# Fitting a helical minibinder to an MGMT family protein

A surface that mixes greasy side chains with positive charges poses an awkward chemical problem: a binder has to cover the nonpolar parts without stranding charged groups away from water or a partner. This site on an MGMT family protein was such a surface, and the binder was a 71-residue miniprotein that met it with two helices.

Target sequence: MVLAERMLEMVRSVPAGRVVSYGDIAAAAGSPSARLAGTVLSALADDSVPWHRVVKADGRFAAHLADTQTALLRAEGVWVEDGRVVPLTRFRHRFDG

Starting binder: SHLTKDEAEEIMYEILEEIVAPMEEELREARENGMSEEELEELEDAFDDYMVELFNEFMREIDAYFEEVNQ

In silico complex, binder last:
Amino acid sequence: MVLAERMLEMVRSVPAGRVVSYGDIAAAAGSPSARLAGTVLSALADDSVPWHRVVKADGRFAAHLADTQTALLRAEGVWVEDGRVVPLTRFRHRFDG
Amino acid sequence: SHLTKDEAEEIMYEILEEIVAPMEEELREARENGMSEEELEELEDAFDDYMVELFNEFMREIDAYFEEVNQ
């Protein structure tokens, strides 16, 4: 699937210690929908995809992922408080192009 | 003339985007009406679960159709 493959490839390109939003993934892959990007990641991402580097627009995590995502991001040096990257601007990765 | 598998998947994404729009509106309205953060997270989780279920169902139907046509 071309769209889904682009989304997964965009996530794979996010460096350790950086995060992007679902909206950033959607825009980079050519989709208008942040929620659809979340759907693709949930349905298709495997262990090789650093899904923990993808956050909501305000830096928060989905509630059911928050403990795991907090641990993984902190291990990469990302500042996390109460299931949220704080400040998001410090850690936000920008896709080129 | 005939629909390819890639074109069927593209139509699926268009349908899914049309389903997302009213969900996003419902979430926006719930937030404006003062729904608690915990309740909003539960609603978002329910929408996300539904979207994954629907995506997988579409993919199964597309895969089955094109496998049958090739038999």

A script chose the edits, building each variant on the best design so far, here called the working design. All structures were predicted, and every change in binding was computed from them rather than measured.

## The edge of helix 2 and the target's N-terminus

N56K made predicted affinity much higher and was carried forward. On binder helix 2, asparagine had only grazed the target's A43, whereas the longer lysine rested against it. On helix 1, D6 and Y13 also gained contacts with the target's V2 and A4. Whether adding lysine or removing asparagine mattered more was unclear from these contacts.

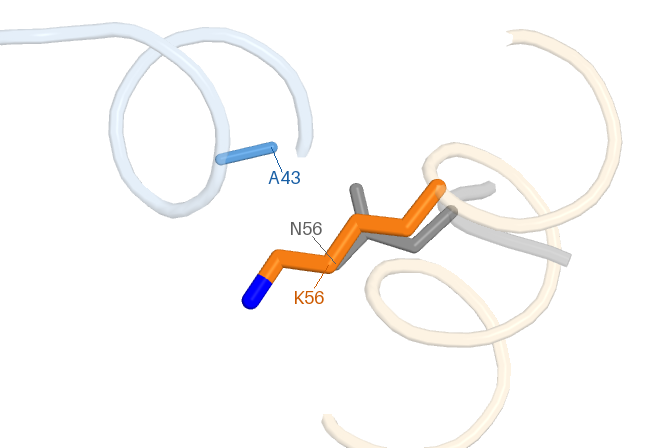
N56K beside the target's A43, with the old side chain in gray, the new one in orange and target residues in blue. Each close-up shows one of several predicted models, with close polar atoms joined by dashes; the text follows the consensus of the predictions, so the two can differ.

With D6S+E10R, the modelled interface deteriorated. Both original helix 1 acids had touched the target's V2, and E10 had also formed a hydrogen bond to the target's L3 backbone and a salt bridge with its R6. Neither replacement held a steady contact. Arginine facing arginine was a plausible cause, although the edits were not separated.

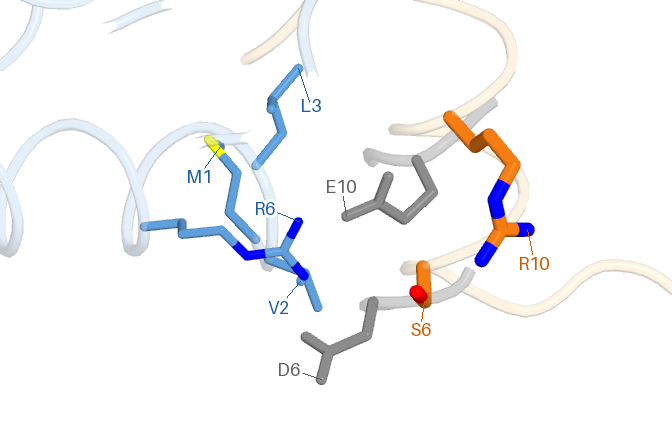
D6S+E10R near the target's M1, V2, L3 and R6.

F47Y left predicted affinity essentially unchanged, so the working design kept phenylalanine. Neither ring made a lasting contact with the target from this helix 2 position, and the added hydroxyl apparently had little to do.

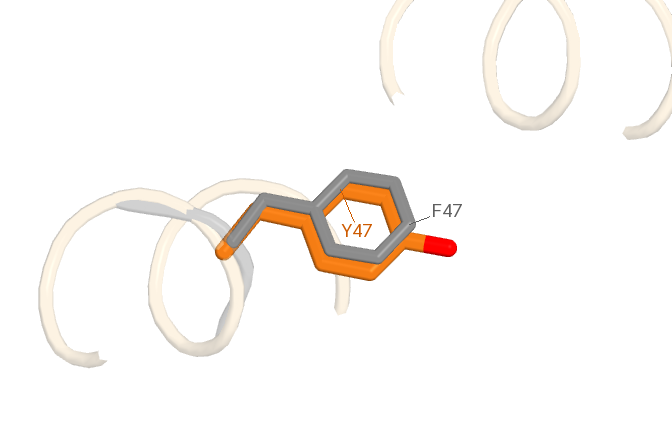
F47Y, with no target residue near enough to be drawn.

## Around the target's R35, L36 and T39

E17Q+D48E was much less likely to bind, by the model. On helix 1, glutamine preserved the packing against the target's P32 and L36 but lost the hydrogen bond to its S31. On helix 2, the longer acid gave up the salt bridge with the target's R35 and bonded instead to its S42 and T39 backbone. These neutral partners may have been poor compensation, but either edit could have caused the decline.

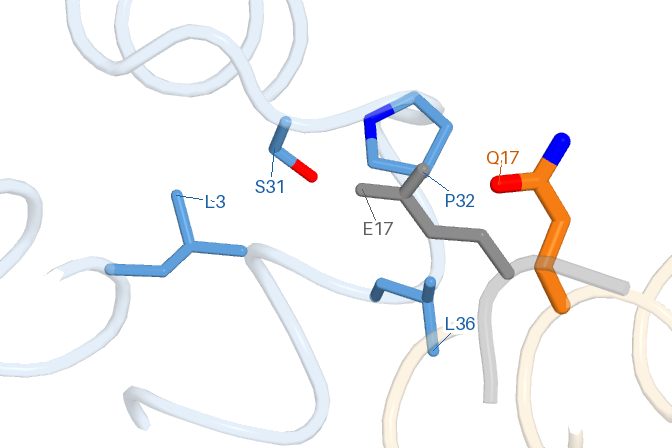
E17Q among the target's L3, S31, P32 and L36.

Predicted affinity was also far lower for M51H. Methionine on helix 2 had lain against the target's T39. Histidine hydrogen-bonded to that threonine and reached the target's R35 and L36 too, but the binder's D6, Y13 and L16 each lost a contact. A rigid, polar ring probably suited this spot less well than a flexible, nonpolar chain, despite touching more of the target.

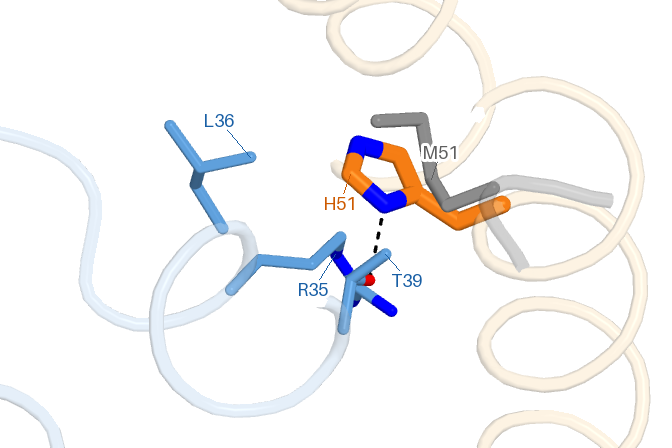
M51H beside the target's R35, L36 and T39.

E24Y lowered predicted affinity. The helix 1 glutamate had formed a salt bridge with the target's R35, while tyrosine merely leaned on it. The binder shifted, its E17 turned from the target's S31 to S33 and R35, and its L16 lost the target's L36. The substitute salt bridge from E17 apparently did not make up for the rearrangement.

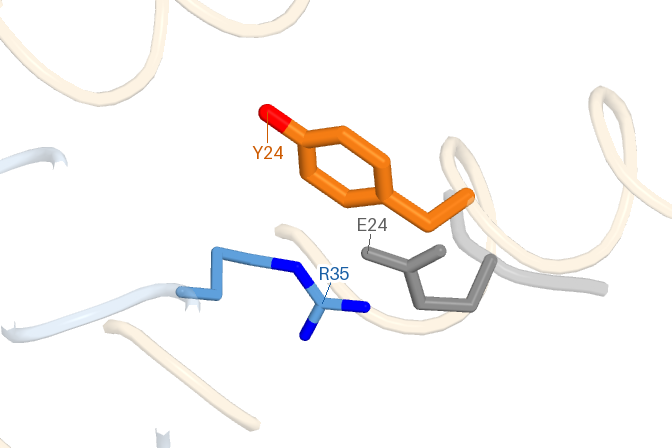
E24Y near the target's R35, with the old binder overlaid on the new pose.

## The flanks of the interface

Y13V made the binder less likely to bind, by the model. From helix 1, tyrosine had spanned the target's L3 and A4, but valine reached only L3. The binder's E9 and M12 picked up the target's M1, while its D6 lost V2. This shallow patch seemed to need more reach than a short, branched side chain offered.

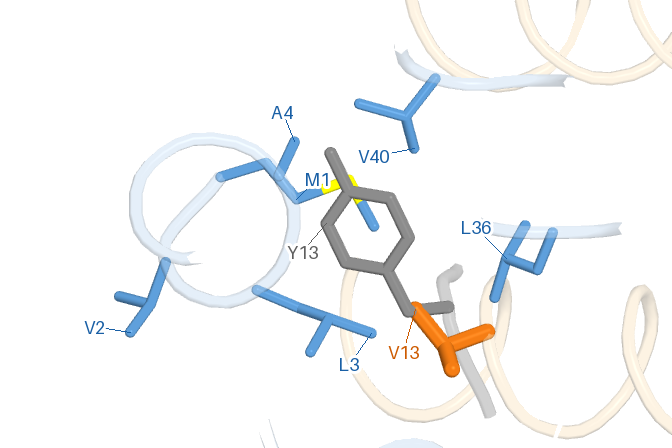
Y13V with the target's M1 to A4, L36 and V40.

The modelled interface held about level with D6E+E42A, and neither edit was kept. Glutamate at binder position 6 retained the contact with the target's V2 and added a hydrogen bond to its M1 backbone, perhaps too exposed to be worth much. Position 42 on helix 2 had no steady target contact before or after.

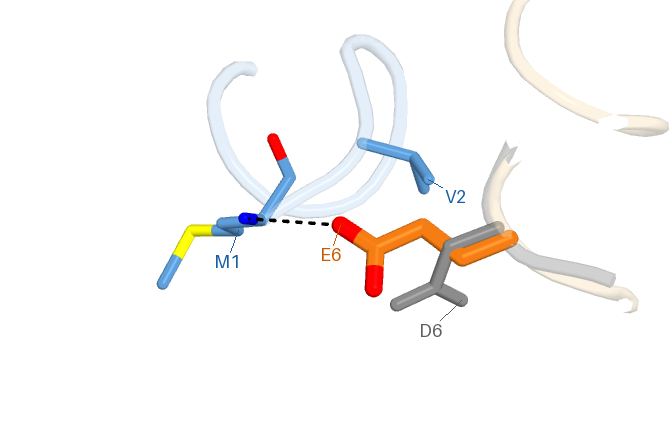
D6E next to the target's M1 and V2.

E41L+F55Y, both on helix 2, made the modelled interface deteriorate sharply. E41 had only brushed the target's A63, and leucine found no stable partner. Tyrosine touched the target's T39, A43 and L44, just as phenylalanine had. The contacts did not explain the drop, though pressing a hydroxyl into a largely nonpolar patch could have been costly.

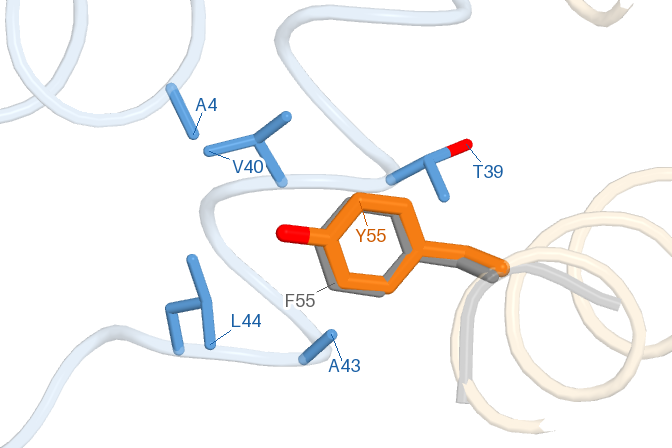
F55Y among the target's A4, T39, V40, A43 and L44.

## Where helix 2 meets the target's R35

D48W was far less likely to bind, by the model. Aspartate had paired with the target's R35, and with tryptophan there was no reliable placement of the binder. Removing the charge and adding a bulky ring may both have hurt, but no new contacts could be trusted to show how.

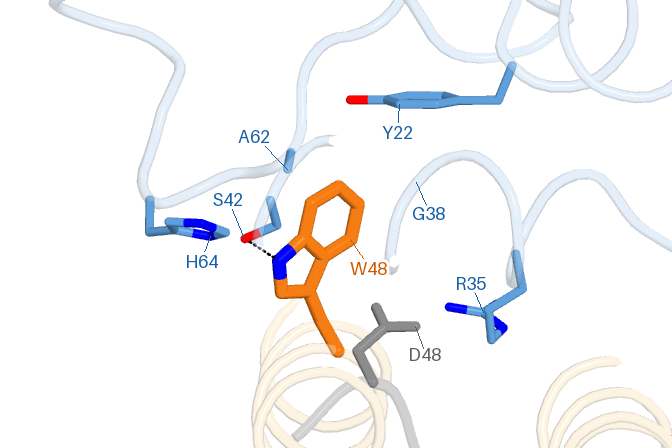
D48W near the target's Y22, R35, G38, S42, A62 and H64.

E44D raised predicted affinity and joined the working design. Aspartate kept the salt bridge that glutamate had made with the target's R35 and added a backbone hydrogen bond to that residue. The binder's F47 and M51 now also packed against the arginine. An acid shorter by one carbon plausibly let helix 2 nestle closer around it.

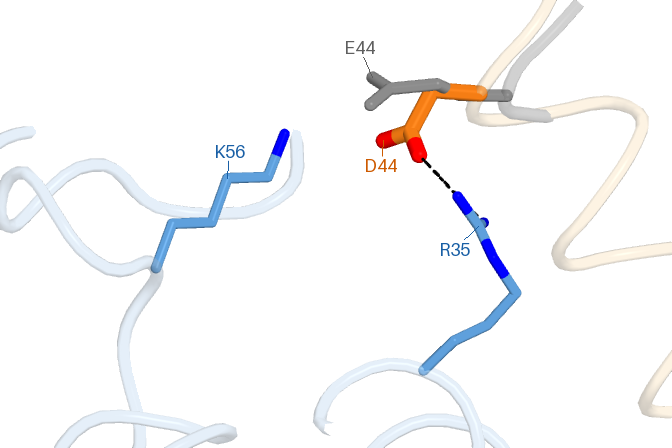
E44D with the target's R35 and K56.

For L27M+D44R, predicted affinity was much lower. L27 on helix 1 had skimmed the target's R35, and D44 had been bonded to it. The variant had no dependable pose. Repulsion between the new arginine and the target's R35 was the natural suspect, though a role for the methionine could not be excluded.

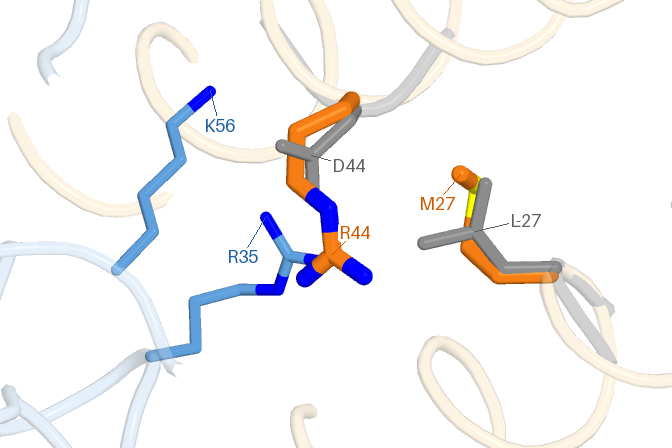
L27M+D44R near the target's R35 and K56, with the variant overlaid on the earlier design's pose.

## The face of helix 1 and the margins of helix 2

The modelled interface deteriorated greatly with Y13I+F47D. Y13 by then covered the target's V2, L3 and A4, whereas isoleucine made only glancing contact with its M1, L3 and L36. The binder's E10 also lost its hydrogen bond to the target's L3 backbone. At position 47, aspartate traded packing on the target's R35 for a salt bridge. The lost coverage echoed Y13V, although F47D may have contributed.

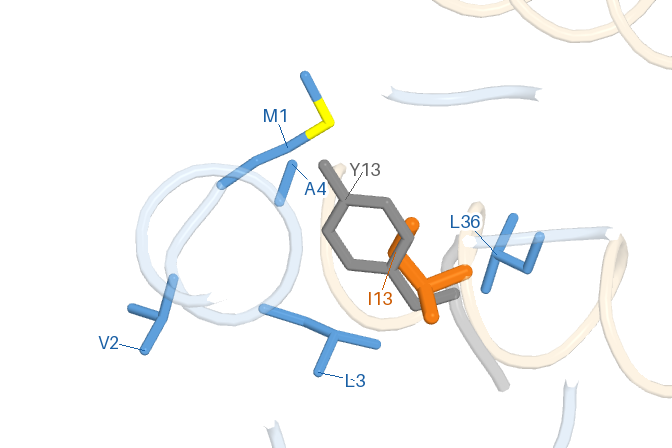
Y13I beside the target's M1 to A4 and L36.

A8T+V20I, both on helix 1, was more likely to bind, by the model, and became the working design. Position 8 had no steady target contact with either side chain. Valine at position 20 had touched the target's R35, and isoleucine extended to its S33 and L36 as well, while the binder's E9 gained the target's V2. The extra carbon plausibly filled a small gap, but neither edit was tried alone.

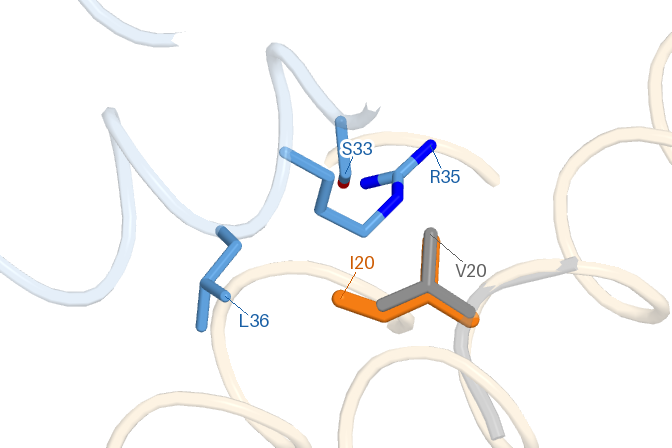
V20I against the target's S33, R35 and L36.

E10K+F47M gave lower predicted affinity. Methionine packed on the target's R35 as phenylalanine had, but lysine lost all of glutamate's contacts with the target's V2, L3 and R6. The binder's D6, E9 and Y13 lost contacts nearby. As with E10R, a positive charge beside the target's R6 looked unfavorable, though again a second edit was present.

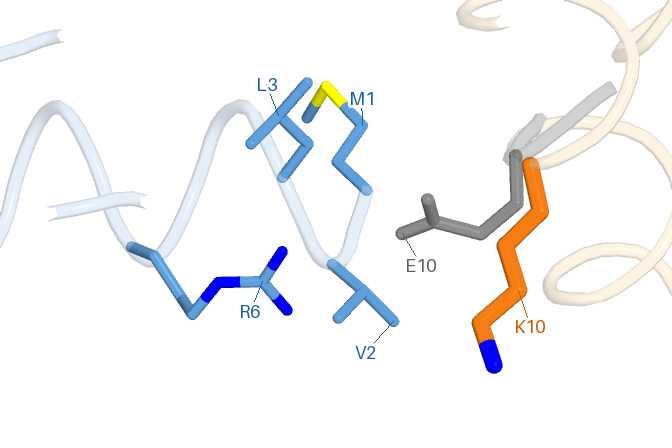
E10K near the target's M1, V2, L3 and R6.

With the binder edit K56G, predicted affinity hardly moved, and lysine stayed. Glycine gave up the contact with the target's A43 at no evident cost. The large gain from N56K may therefore have owed more to removing asparagine, or the intervening edits may have made the lysine dispensable.

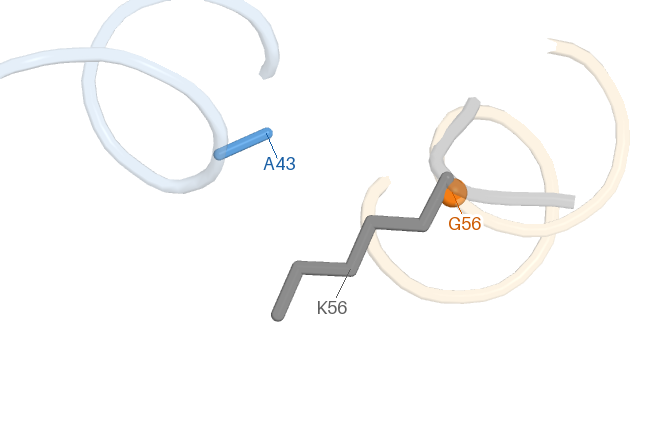
K56G beside the target's A43.

E41I was about as likely to bind as the working design, by the model, and was not adopted. Glutamate's faint contact with the target's A63 disappeared, and isoleucine made no steady replacement. This tolerance pointed toward F55Y as the trouble in E41L+F55Y, without proving it.

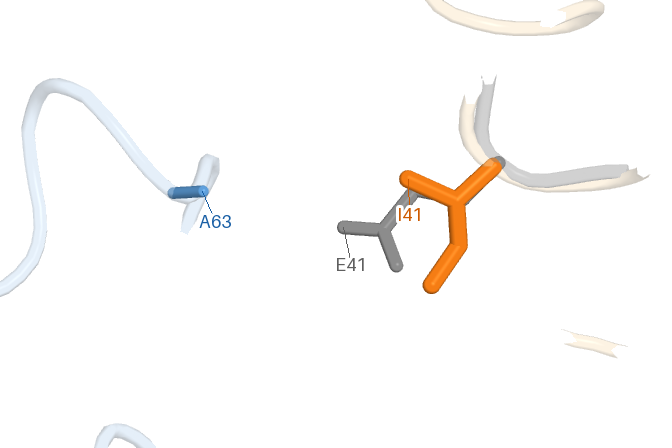
E41I near the target's A63.

L16Y left predicted affinity far lower. Both side chains packed from helix 1 onto the target's L36, but the neighbors rearranged. The binder's Y13 moved from the target's A4 to L36, E17 lost L36, and E9 lost the target's V2. The larger ring probably crowded a space that leucine had fitted.

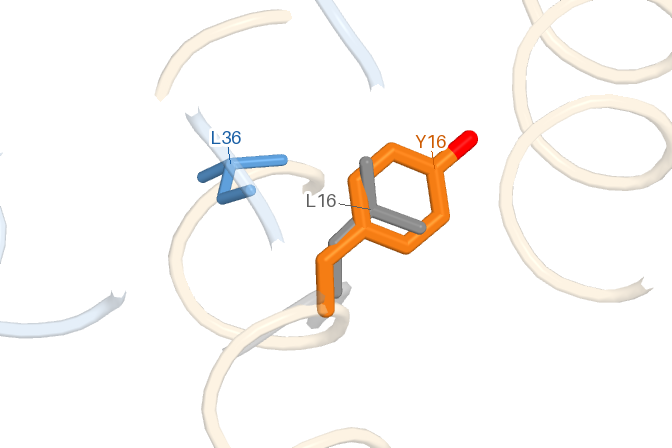
L16Y against the target's L36.

## What the target asks of a binder

The best design overall carried A8T+V20I+E44D+N56K. Its interface was modelled with confidence, and its predicted affinity was much higher than that of the starting binder.

Final binder: SHLTKDETEEIMYEILEEIIAPMEEELREARENGMSEEELEELDDAFDDYMVELFKEFMREIDAYFEEVNQ

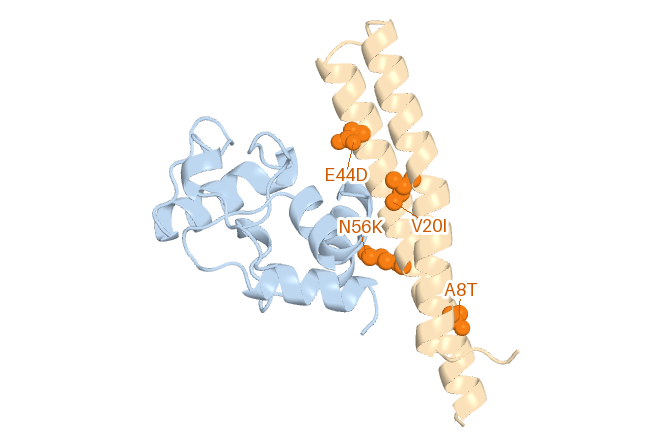
The final complex, with the target in pale blue, the binder in pale orange and side chains that differ from the start as orange spheres.

The predictions favored surrounding the target's R35 with acids at binder positions 24, 44 and 48, with aspartate preferred at 44, and with nonpolar packing from I20, F47 and M51. They favored the binder's L16 against the target's L36, and its M51 and F55 along the target helix bearing T39, A43 and L44. At the target's N-terminus, they favored the reach of tyrosine at binder position 13. Paired edits also suggested keeping E10 opposite the target's R6 and E17 beside its S31.

Binder positions 41 and 42 appeared tolerant, and at 56 both lysine and glycine served, while asparagine had fared much worse than lysine. The predictions argued against bulky rings at 16, 24 and 48, histidine at 51 and short, branched side chains at 13. Less directly, they argued against a hydroxyl on the ring at 55 and positive charges at 10 or 44, where the binder faced the target's arginines.